Researcher: The target is a bacterial DUF2283 domain-containing protein: MKIEYDKEADALYIQLREAYVSDNIDIEEGITVDLDEKRHIVGIEVLDASKKLSLKDLVNITIENLPIEKVETSTV

The starting design is an antibody Fv: VH: QLQLQESGPGLVKPSETLTLTCTVSGGSISYLFVVYVWIRQPPGKGLEWIGHIYYDGEPNYNPSLKSRVTVSVDTSKNQFSLKLNSVAATDTALYYCARWLGFQSSVPFQIWGQGTLVTVSS VL: QSALTQPASVSGSPGQSITISCTGTSSDDVDLNKVSWYQQHPGKAPELMIYKVSTRPSGVSDRFSGSKSGNTASLTISGLQAEDEADYYCSSTDIEGVVVFGGGTKLTVL

A model of the two together, with the target as the first chain:
């Protein structure tokens, strides 16, 4: 997962998967979901990001209760 | 400040290949949310989209040019390029490179180069 | 041939409102919900004025507005000023991502 901020446009991109984007859907003003050719979500575009989010919040990301250890280690 | 600058020959002979390069300064070309675009404008005429590419995605081209055009990205040089094969007098135009945000229909903010004139003449 | 049709020219007097139309052909897949408008002064690169039909980028005057009805998008300039004299292009994409520009409209301020 990759989060990018473009200061020129005040725009944020949240890439959920590495995939080619072939379509998108506007959820609300300034929020767009990017889709692959099978219409699965690839990423989220956020315009006017500083008006929708505190830039301080972009520095601090907390992921709680992430149960990845047992599933991932069984395949290594 | 992020800036774009076109470079390449001002004069190309008919039937040869036109190669143009756009250099990105003040920012990285590696962003996935960015579309790298080539547009041209024949003297006294309108804008024509040539093609575009995401950083590492498939390019998309104007169908009328698709058989002759290639757009590519070189992240190590922070550049993207246009090749147009078998040029003719009708390819004489002002060539712009641009950086657009979003995919296809979500290009709300744009940065354009100043343009470079390419003349196709014997 | 462009799939977006604009009038070749429009004119207005200072202080008036003018409208520039952009009409898709009936057989095209061009999505006018994604239409954008560009202003180009002589010798300059185009500048984005409106995107997604009616949204203004930061720094663009509120004298510029966009709308859509049926298969026609419109750019309206209110309070017309001399510096508004320029070429105006509409643009959109089809479902395959092909970008189309209209043929352009020359605005003359009388």
């Amino acid at each position: 997962m990759k989060i990018e901020y473009d200061k020129e446009a005040d725009a944020l991109y949240i890439q959920l998967r590495e995939a080619y984007v072939s379509d998108n859907i506007d959820i609300e003003e300034g929020i767009t979901v990017d889709l692959d050719e099978k219409r699965h979500i690839v990423g989220i575009e956020v315009l006017d990001a500083s008006k929708k989010l505190s830039l301080k919040d972009l520095v601090n990301i907390t992921i709680e209760n992430l149960p990845i250890e047992k599933v991932e280690t069984s395949t290594v | 400040q992020l800036q774009l600058q076109e470079s390449g020959p001002g004069l190309v002979k008919p039937s040869e290949t036109l190669t143009l390069t756009c250099t990105v300064s003040g920012g990285s070309i590696s962003y996935l949310f960015v579309v790298y675009v080539w547009i041209r404008q024949p003297p006294g005429k309108g804008l024509e989209w040539i093609g575009h590419i995401y950083y590492d995605g498939e390019p998309n081209y104007n169908p009328s040019l698709k058989s002759r055009v290639t757009v590519s990205v070189d992240t190590s040089k922070n550049q993207f390029s246009l090749k147009l094969n078998s040029v003719a007098a009708t390819d004489t135009a002002l060539y712009y490179c641009a950086r657009w945000l979003g995919f296809q229909s979500s290009v709300p903010f744009q940065i354009w180069g100043q343009g470079t004139l390419v003349t196709v003449s014997s | 041939q462009s799939a977006l049709t604009q009038p070749a020219s429009v004119s207005g007097s200072p202080g008036q409102s003018i409208t520039i139309s952009c009409t898709g052909t009936s057989s095209d897949d061009v999505d006018l919900n994604k239409v954008s408008w560009y202003q180009q002064h002589p010798g300059k690169a185009p500048e984005l004025m409106i995107y997604k039909v009616s949204t203004r980028p930061s720094g663009v005057s509120d004298r510029f507005s966009g709308s859509k009805s049926g298969n026609t998008a419109s750019l309206t300039i209110s309070g017309l000023q001399a510096e508004d004299e320029a070429d105006y292009y509409c643009s959109s994409t089809d479902i395959e991502g092909v970008v189309v520009f209209g043929g352009g409209t020359k605005l003359t301020v009388l």

How does it sit?

Modeller: These structures and outcomes all come from computation, with nothing measured experimentally. Binder residues carry VH or VL and are numbered sequentially along each chain; numbered residues without a label are the target's.

The Fv covers an acidic, mostly strand-built surface. CDR-H1 lies against Glu4 and Tyr13, while CDR-H3 reaches Ala9, Val21 and Leu47. Salt bridges join VH Arg99 to Asp6 and VL Lys52 to Asp26.

Researcher: What does the first round, VH Phe33→Leu with VH Ser105→Gly, do?

Modeller: In CDR-H1, the phenylalanine rests on Tyr13 and Glu45; the CDR-H3 serine has no stable partner. The pair is predicted to be tolerated, without gain, and is not kept. Leucine holds the same contacts, suggesting a ring is optional, and glycine stays unengaged.

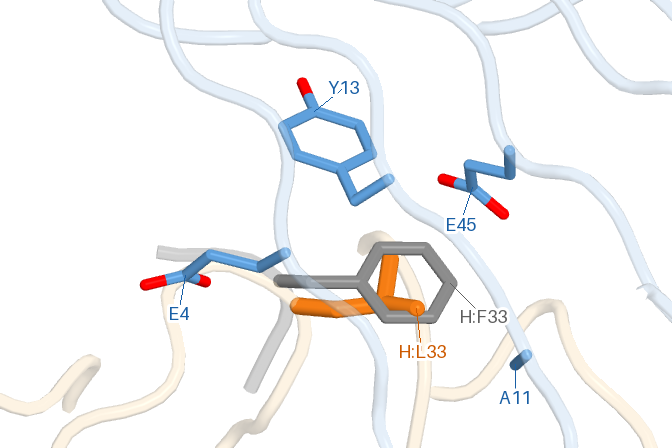
VH Phe33→Leu near Tyr13 and Glu45, with the old side chain gray, the new orange and target residues blue. Here and below, any dashes link polar atoms that lie close in one sampled model; the discussion ignores those that don't recur across predictions.

Researcher: And VH Asp56→Arg with VH Gly102→Ala?

Modeller: The CDR-H2 aspartate grazes Tyr20, and the CDR-H3 glycine grazes Glu45. This variant underperforms the start in silico. It cannot be placed reliably, so contacts offer no explanation.

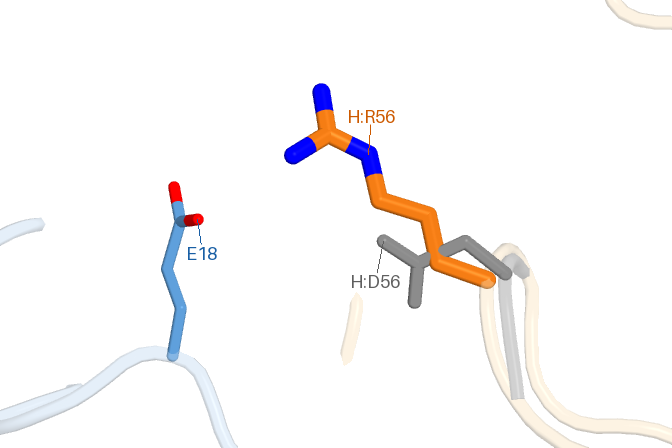
VH Asp56→Arg near Glu18, overlaid on the earlier pose.

Researcher: What about VH Phe103→Arg and VH Ser106→His in CDR-H3?

Modeller: The phenylalanine touches Val21, and both its backbone and the serine hydrogen-bond to Asn24. The mutations are predicted to be neutral, so the start stays. Arginine preserves the phenylalanine's contacts, perhaps using its long stem against Val21; histidine meets Asn24 and Thr32 and hydrogen-bonds to Glu45.

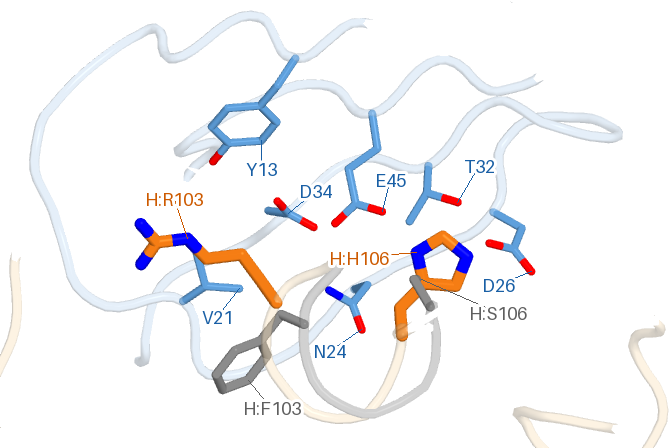
VH Phe103→Arg and VH Ser106→His around Val21, Asn24 and Glu45.

Researcher: How do VH Phe109→Met and VL Lys52→Gln fare?

Modeller: The CDR-H3 ring covers Ala9, while the CDR-L2 lysine pairs with Asp26 and hydrogen-bonds to Thr32. Replacing both is predicted to be damaging. No dependable pose emerges, though glutamine's inability to form a salt bridge may contribute.

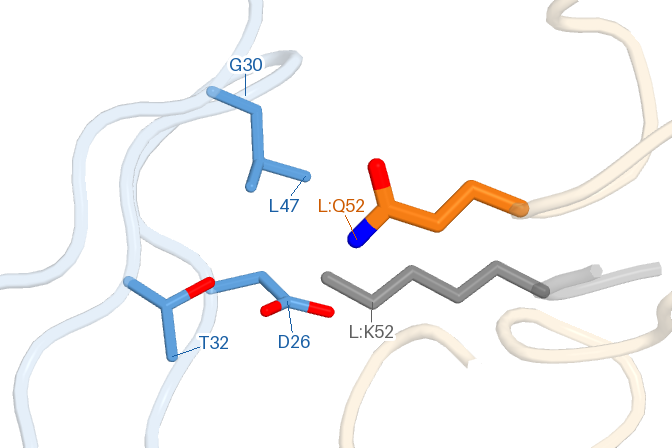
VL Lys52→Gln beside Asp26 and Thr32.

Researcher: What happens with VH Glu58→Ile and VH Leu101→Tyr?

Modeller: The CDR-H2 glutamate leans on Tyr20, and the CDR-H3 leucine on Asp6, Ala9 and Ala11. The variant matches the start in silico and is set aside. Tyrosine covers the same three residues, suggesting room for a ring, while isoleucine finds no lasting partner.

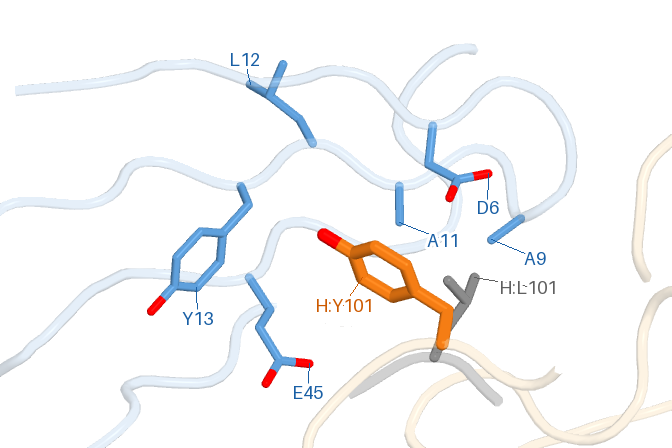
VH Leu101→Tyr beside Asp6, Ala9 and Ala11.

Researcher: Next, VH Leu32→Ile with VH Phe109→His?

Modeller: The CDR-H1 leucine touches Gln15 and makes a backbone hydrogen bond to Glu4; the phenylalanine sits on Ala9. This pair outperforms the start in silico and becomes the running best. Isoleucine keeps that bond and nestles among Lys2, Glu4, Tyr13 and Gln15, while histidine reaches Glu8 as well as Ala9. Broader packing at either site could be responsible.

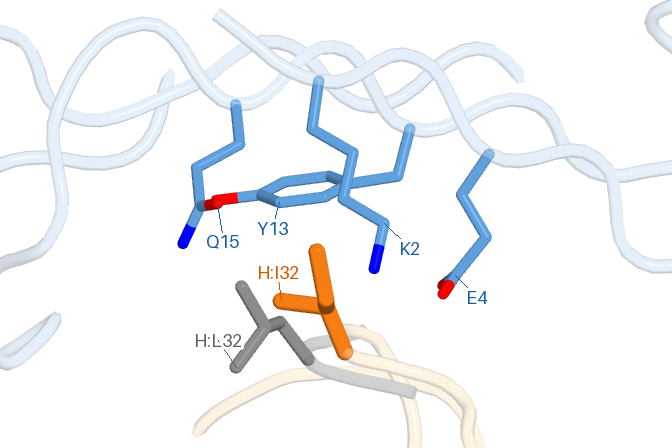
VH Leu32→Ile among Lys2, Glu4, Tyr13 and Gln15.

Researcher: What do VH Ile32→Lys and VH Phe33→Arg do?

Modeller: The isoleucine has those four partners, the phenylalanine lies on Tyr13 and Glu45, and both backbones bond to Glu4. The change is predicted to be severely damaging. The pose is too uncertain to read, but two long, charged side chains may disrupt packing around Tyr13 despite the nearby acids.

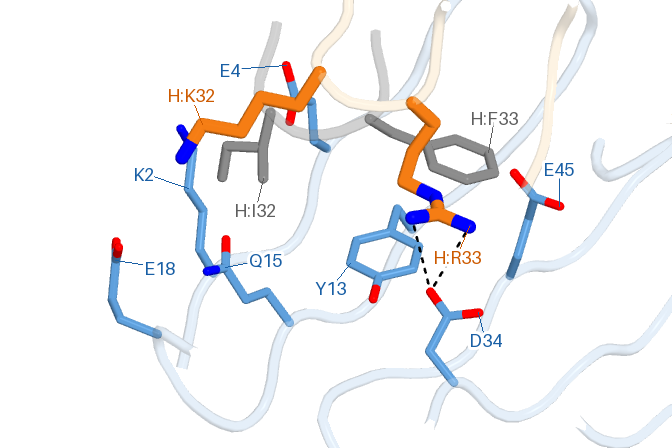
VH Ile32→Lys and VH Phe33→Arg near Glu4, Tyr13 and Glu45.

Researcher: And VH Phe33→Ile with VH Leu101→Phe?

Modeller: The outgoing ring touches Tyr13 and Glu45, and the leucine meets Asp6 and Ala9. Together the mutations are predicted to be advantageous, and both carry forward. Isoleucine retains the ring's partners and the backbone bond to Glu4. The new phenylalanine also reaches Ala11, possibly filling that patch better, though neither mutation is tested alone.

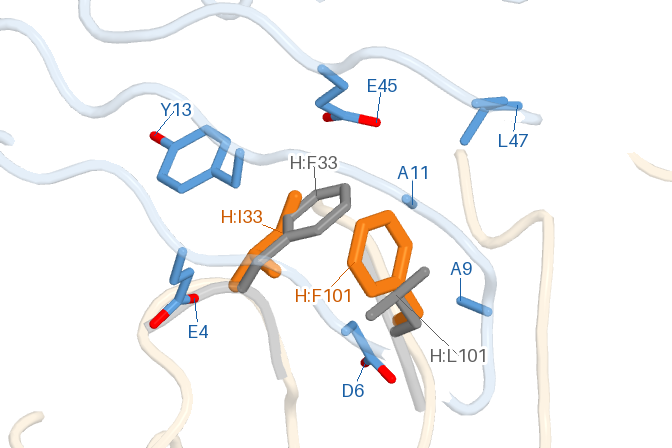
VH Phe33→Ile and VH Leu101→Phe around Ala9, Ala11, Tyr13 and Glu45.

Researcher: How about VH Gln104→Thr and VH Pro108→Tyr in CDR-H3?

Modeller: Glutamine hydrogen-bonds to Tyr20 and the Val21 backbone and touches Ser22; proline rests on Leu47. The variant underperforms the running best in silico. Tyrosine keeps Leu47 and bonds to Glu45, but threonine disengages, and the backbone bonds from VH Ile33 to Glu4 and VH Phe103 to Asn24 disappear. Shorter reach or a reshaped loop could explain it.

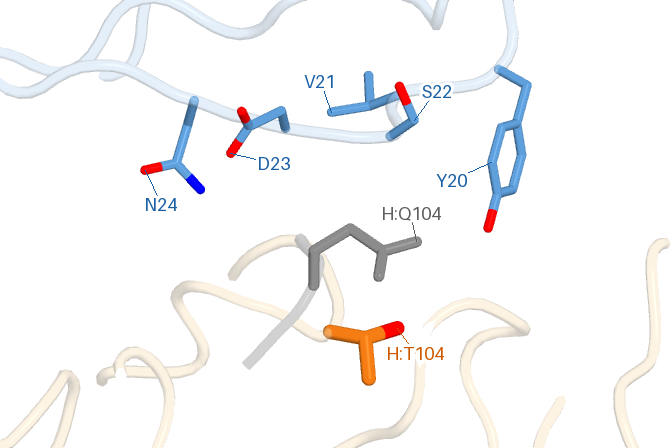
VH Gln104→Thr near Tyr20, Val21 and Ser22.

Researcher: What comes of VH Tyr31→Phe with VH Phe103→Trp?

Modeller: The CDR-H1 tyrosine lies against Glu4 and Asp6. VH Phe103 now touches Tyr13, Val21 and Asp34, with its backbone bonded to Asn24. The swaps are predicted to be tolerated but are not adopted. VH Phe31 keeps only Asp6, while tryptophan hydrogen-bonds to Tyr13 and Asp34, perhaps offsetting lost backbone bonds to Asn24 and Glu4.

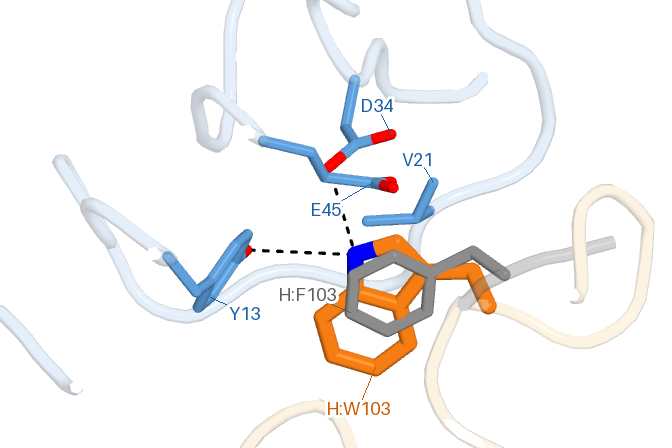
VH Phe103→Trp beside Tyr13, Val21 and Asp34.

Researcher: And VH Phe103→Leu with VH Val107→Thr?

Modeller: The ring has the contacts just described; the CDR-H3 valine has no consistent partner. In silico, this pair underperforms. Leucine touches just Val21 and Asp23, threonine adds nothing, and VH Gln104 loses both hydrogen bonds. The smaller leucine may support the loop less well.

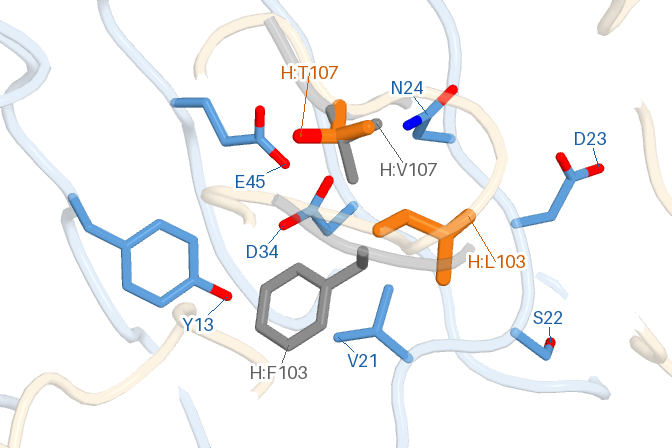
VH Phe103→Leu and VH Val107→Thr around Tyr13, Val21 and Asp23.

Researcher: What about VH Pro108→Leu with VH His109→Phe?

Modeller: Proline sits on Leu47, while histidine touches Glu8 and Ala9 and now hydrogen-bonds to the Glu8 backbone. The predicted effect is strongly damaging. The packing partners survive, but phenylalanine's ring cannot make that bond, and VH Phe103 loses its link to Asn24 as VH Ser106 gains one. Losing histidine's polarity, proline's rigidity or both is a plausible cause.

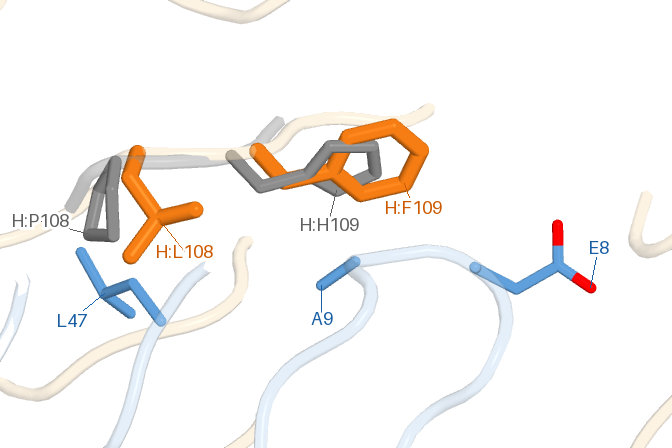
VH Pro108→Leu and VH His109→Phe beside Glu8, Ala9 and Leu47.

Researcher: How do VH Tyr31→Ser and VH Pro108→Ile compare?

Modeller: Tyrosine spans Glu4 and Asp6, and proline meets Leu47. This variant underperforms the running best by a wide margin in silico. Serine hydrogen-bonds to Glu4 but gives up the ring's packing, and VH Ile33 loses its backbone bond there. Isoleucine still reaches Leu47, hinting that any benefit of proline lies in loop shape.

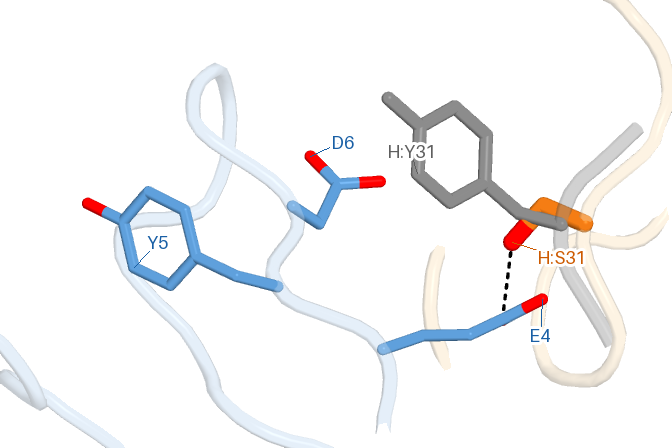
VH Tyr31→Ser near Glu4, Tyr5 and Asp6.

Researcher: Next, VH Phe101→Tyr with VL Lys34→Asn?

Modeller: The phenylalanine covers Asp6, Ala9 and Ala11; the CDR-L1 lysine only brushes Ser22 and Asp23. The result is level in silico, so the running best stands. Tyrosine occupies the same patch, suggesting either ring fits, and asparagine is unengaged. CDR-H3 loses hydrogen bonds to Val21 and Asn24 without apparent cost.

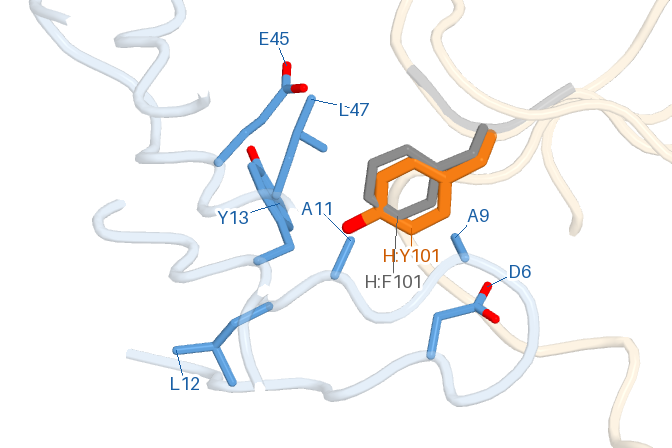
VH Phe101→Tyr next to Asp6, Ala9 and Ala11.

Researcher: What do VH Ile33→His and VL Thr55→Lys do?

Modeller: Isoleucine contacts Tyr13 and Glu45, with its backbone bonded to Glu4; the CDR-L2 threonine has no regular partner. The pair is predicted to be advantageous and joins the running best. Histidine drops the Glu4 bond but keeps the packing and hydrogen-bonds to Glu45, while lysine adds a salt bridge to Asp26. Both plausibly suit these acids. Meanwhile, VH Phe103 trades Tyr13, Asn24 and Asp34 for Ser22 and Asp23.

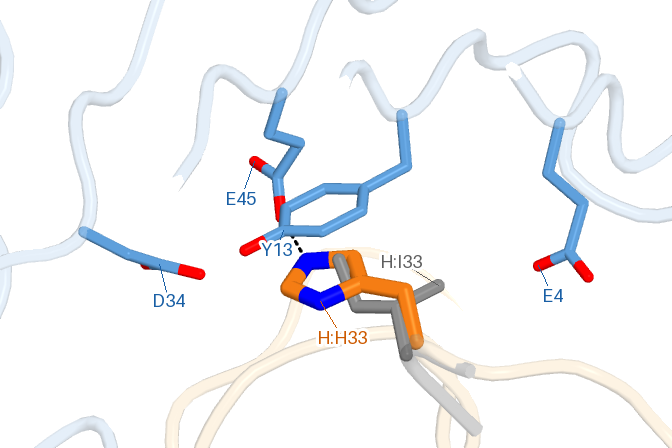
VH Ile33→His near Glu4, Tyr13 and Glu45.

Researcher: And VH Arg99→Tyr with VH Phe103→Met?

Modeller: The CDR-H3 arginine forms the salt bridge to Asp6, and the ring lies along Val21, Ser22 and Asp23. These mutations are predicted to be highly damaging. Tyrosine offers Asp6 only a hydrogen bond, and methionine holds only Val21. The missing charge pair and reduced packing may both matter.

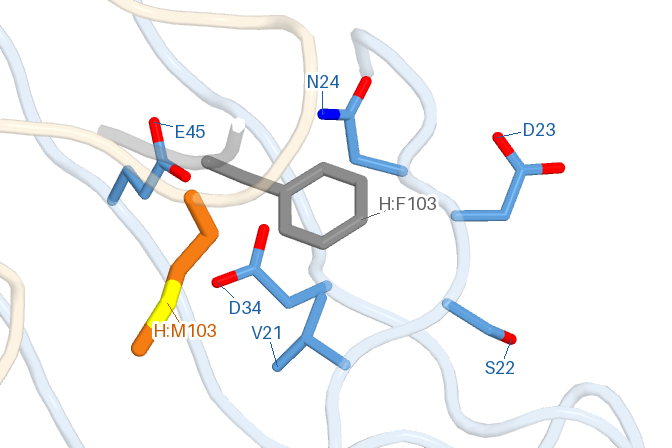
VH Phe103→Met beside Val21, Ser22 and Asp23.

Researcher: What happens with VH His33→Trp and VH Phe103→Trp?

Modeller: Histidine touches Tyr13 and bonds to Glu45; phenylalanine covers Val21 through Asp23. The variant underperforms in silico. Both tryptophans keep those partners and add others, but VH Ile32 leaves Gln15 and VH Phe101 leaves Glu45. Since tryptophan at VH 103 is tolerated in an earlier round, crowding at VH 33 is a possible cause.

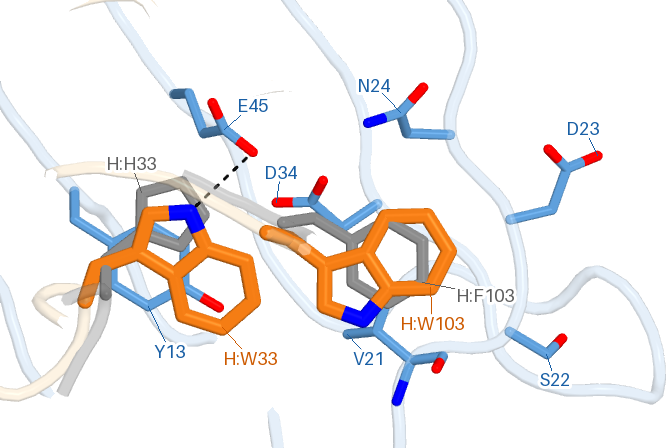
VH His33→Trp and VH Phe103→Trp around Tyr13, Val21 and Glu45.

Researcher: How about VH Tyr31→Ser with VL Pro57→Gln?

Modeller: Tyrosine still rests on Glu4 and Asp6, while the CDR-L2 proline makes no lasting contact. The pair is predicted to be damaging. Serine only skims those acids, glutamine finds no partner, and VL Lys34 loses a salt bridge it has formed with Asp23. Both rounds with this serine fare worse, suggesting the ring matters.

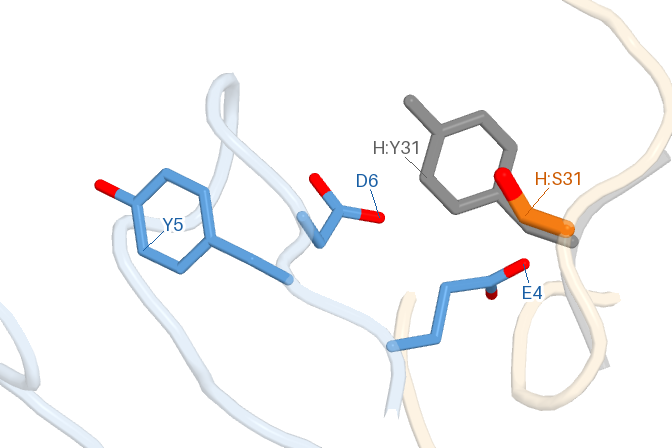
VH Tyr31→Ser alongside Glu4 and Asp6.

Researcher: Which design is best overall?

Modeller: It carries VH Leu32→Ile, VH Phe33→His, VH Leu101→Phe, VH Phe109→His and VL Thr55→Lys. It far outperforms the start in silico, with moderate confidence in its predicted interface.

Its sequence is: VH: QLQLQESGPGLVKPSETLTLTCTVSGGSISYIHVVYVWIRQPPGKGLEWIGHIYYDGEPNYNPSLKSRVTVSVDTSKNQFSLKLNSVAATDTALYYCARWFGFQSSVPHQIWGQGTLVTVSS VL: QSALTQPASVSGSPGQSITISCTGTSSDDVDLNKVSWYQQHPGKAPELMIYKVSKRPSGVSDRFSGSKSGNTASLTISGLQAEDEADYYCSSTDIEGVVVFGGGTKLTVL

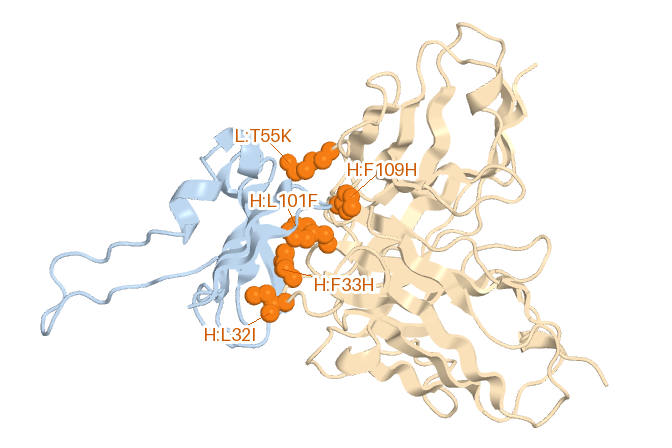
The final complex, with the target pale blue, the binder pale orange and side chains that differ from the start as orange spheres.

Researcher: What does this target want from a binder?

Modeller: Mutations come in pairs here, so individual preferences are inferred. The predictions favor positive charges at specific sites: VH Arg99 at Asp6, VL Lys52 and VL Lys55 at Asp26, and less certainly VL Lys34 at Asp23. They favor histidines that both pack and hydrogen-bond, at VH 33 against Glu45 and VH 109 against Glu8.

For packing, they favor aromatic rings at VH 31 over Glu4 and Asp6 and at VH 101 over Ala9 and Ala11, isoleucine at VH 32 beside Tyr13, a large side chain at VH 103 on Val21, and proline at VH 108 on Leu47. They argue against making VH 32 and VH 33 both positively charged, putting tryptophan at VH 33, shrinking VH 31 to serine or VH 103 to leucine or methionine, replacing VH Pro108, and giving up the salt bridges to Asp6 and Asp26.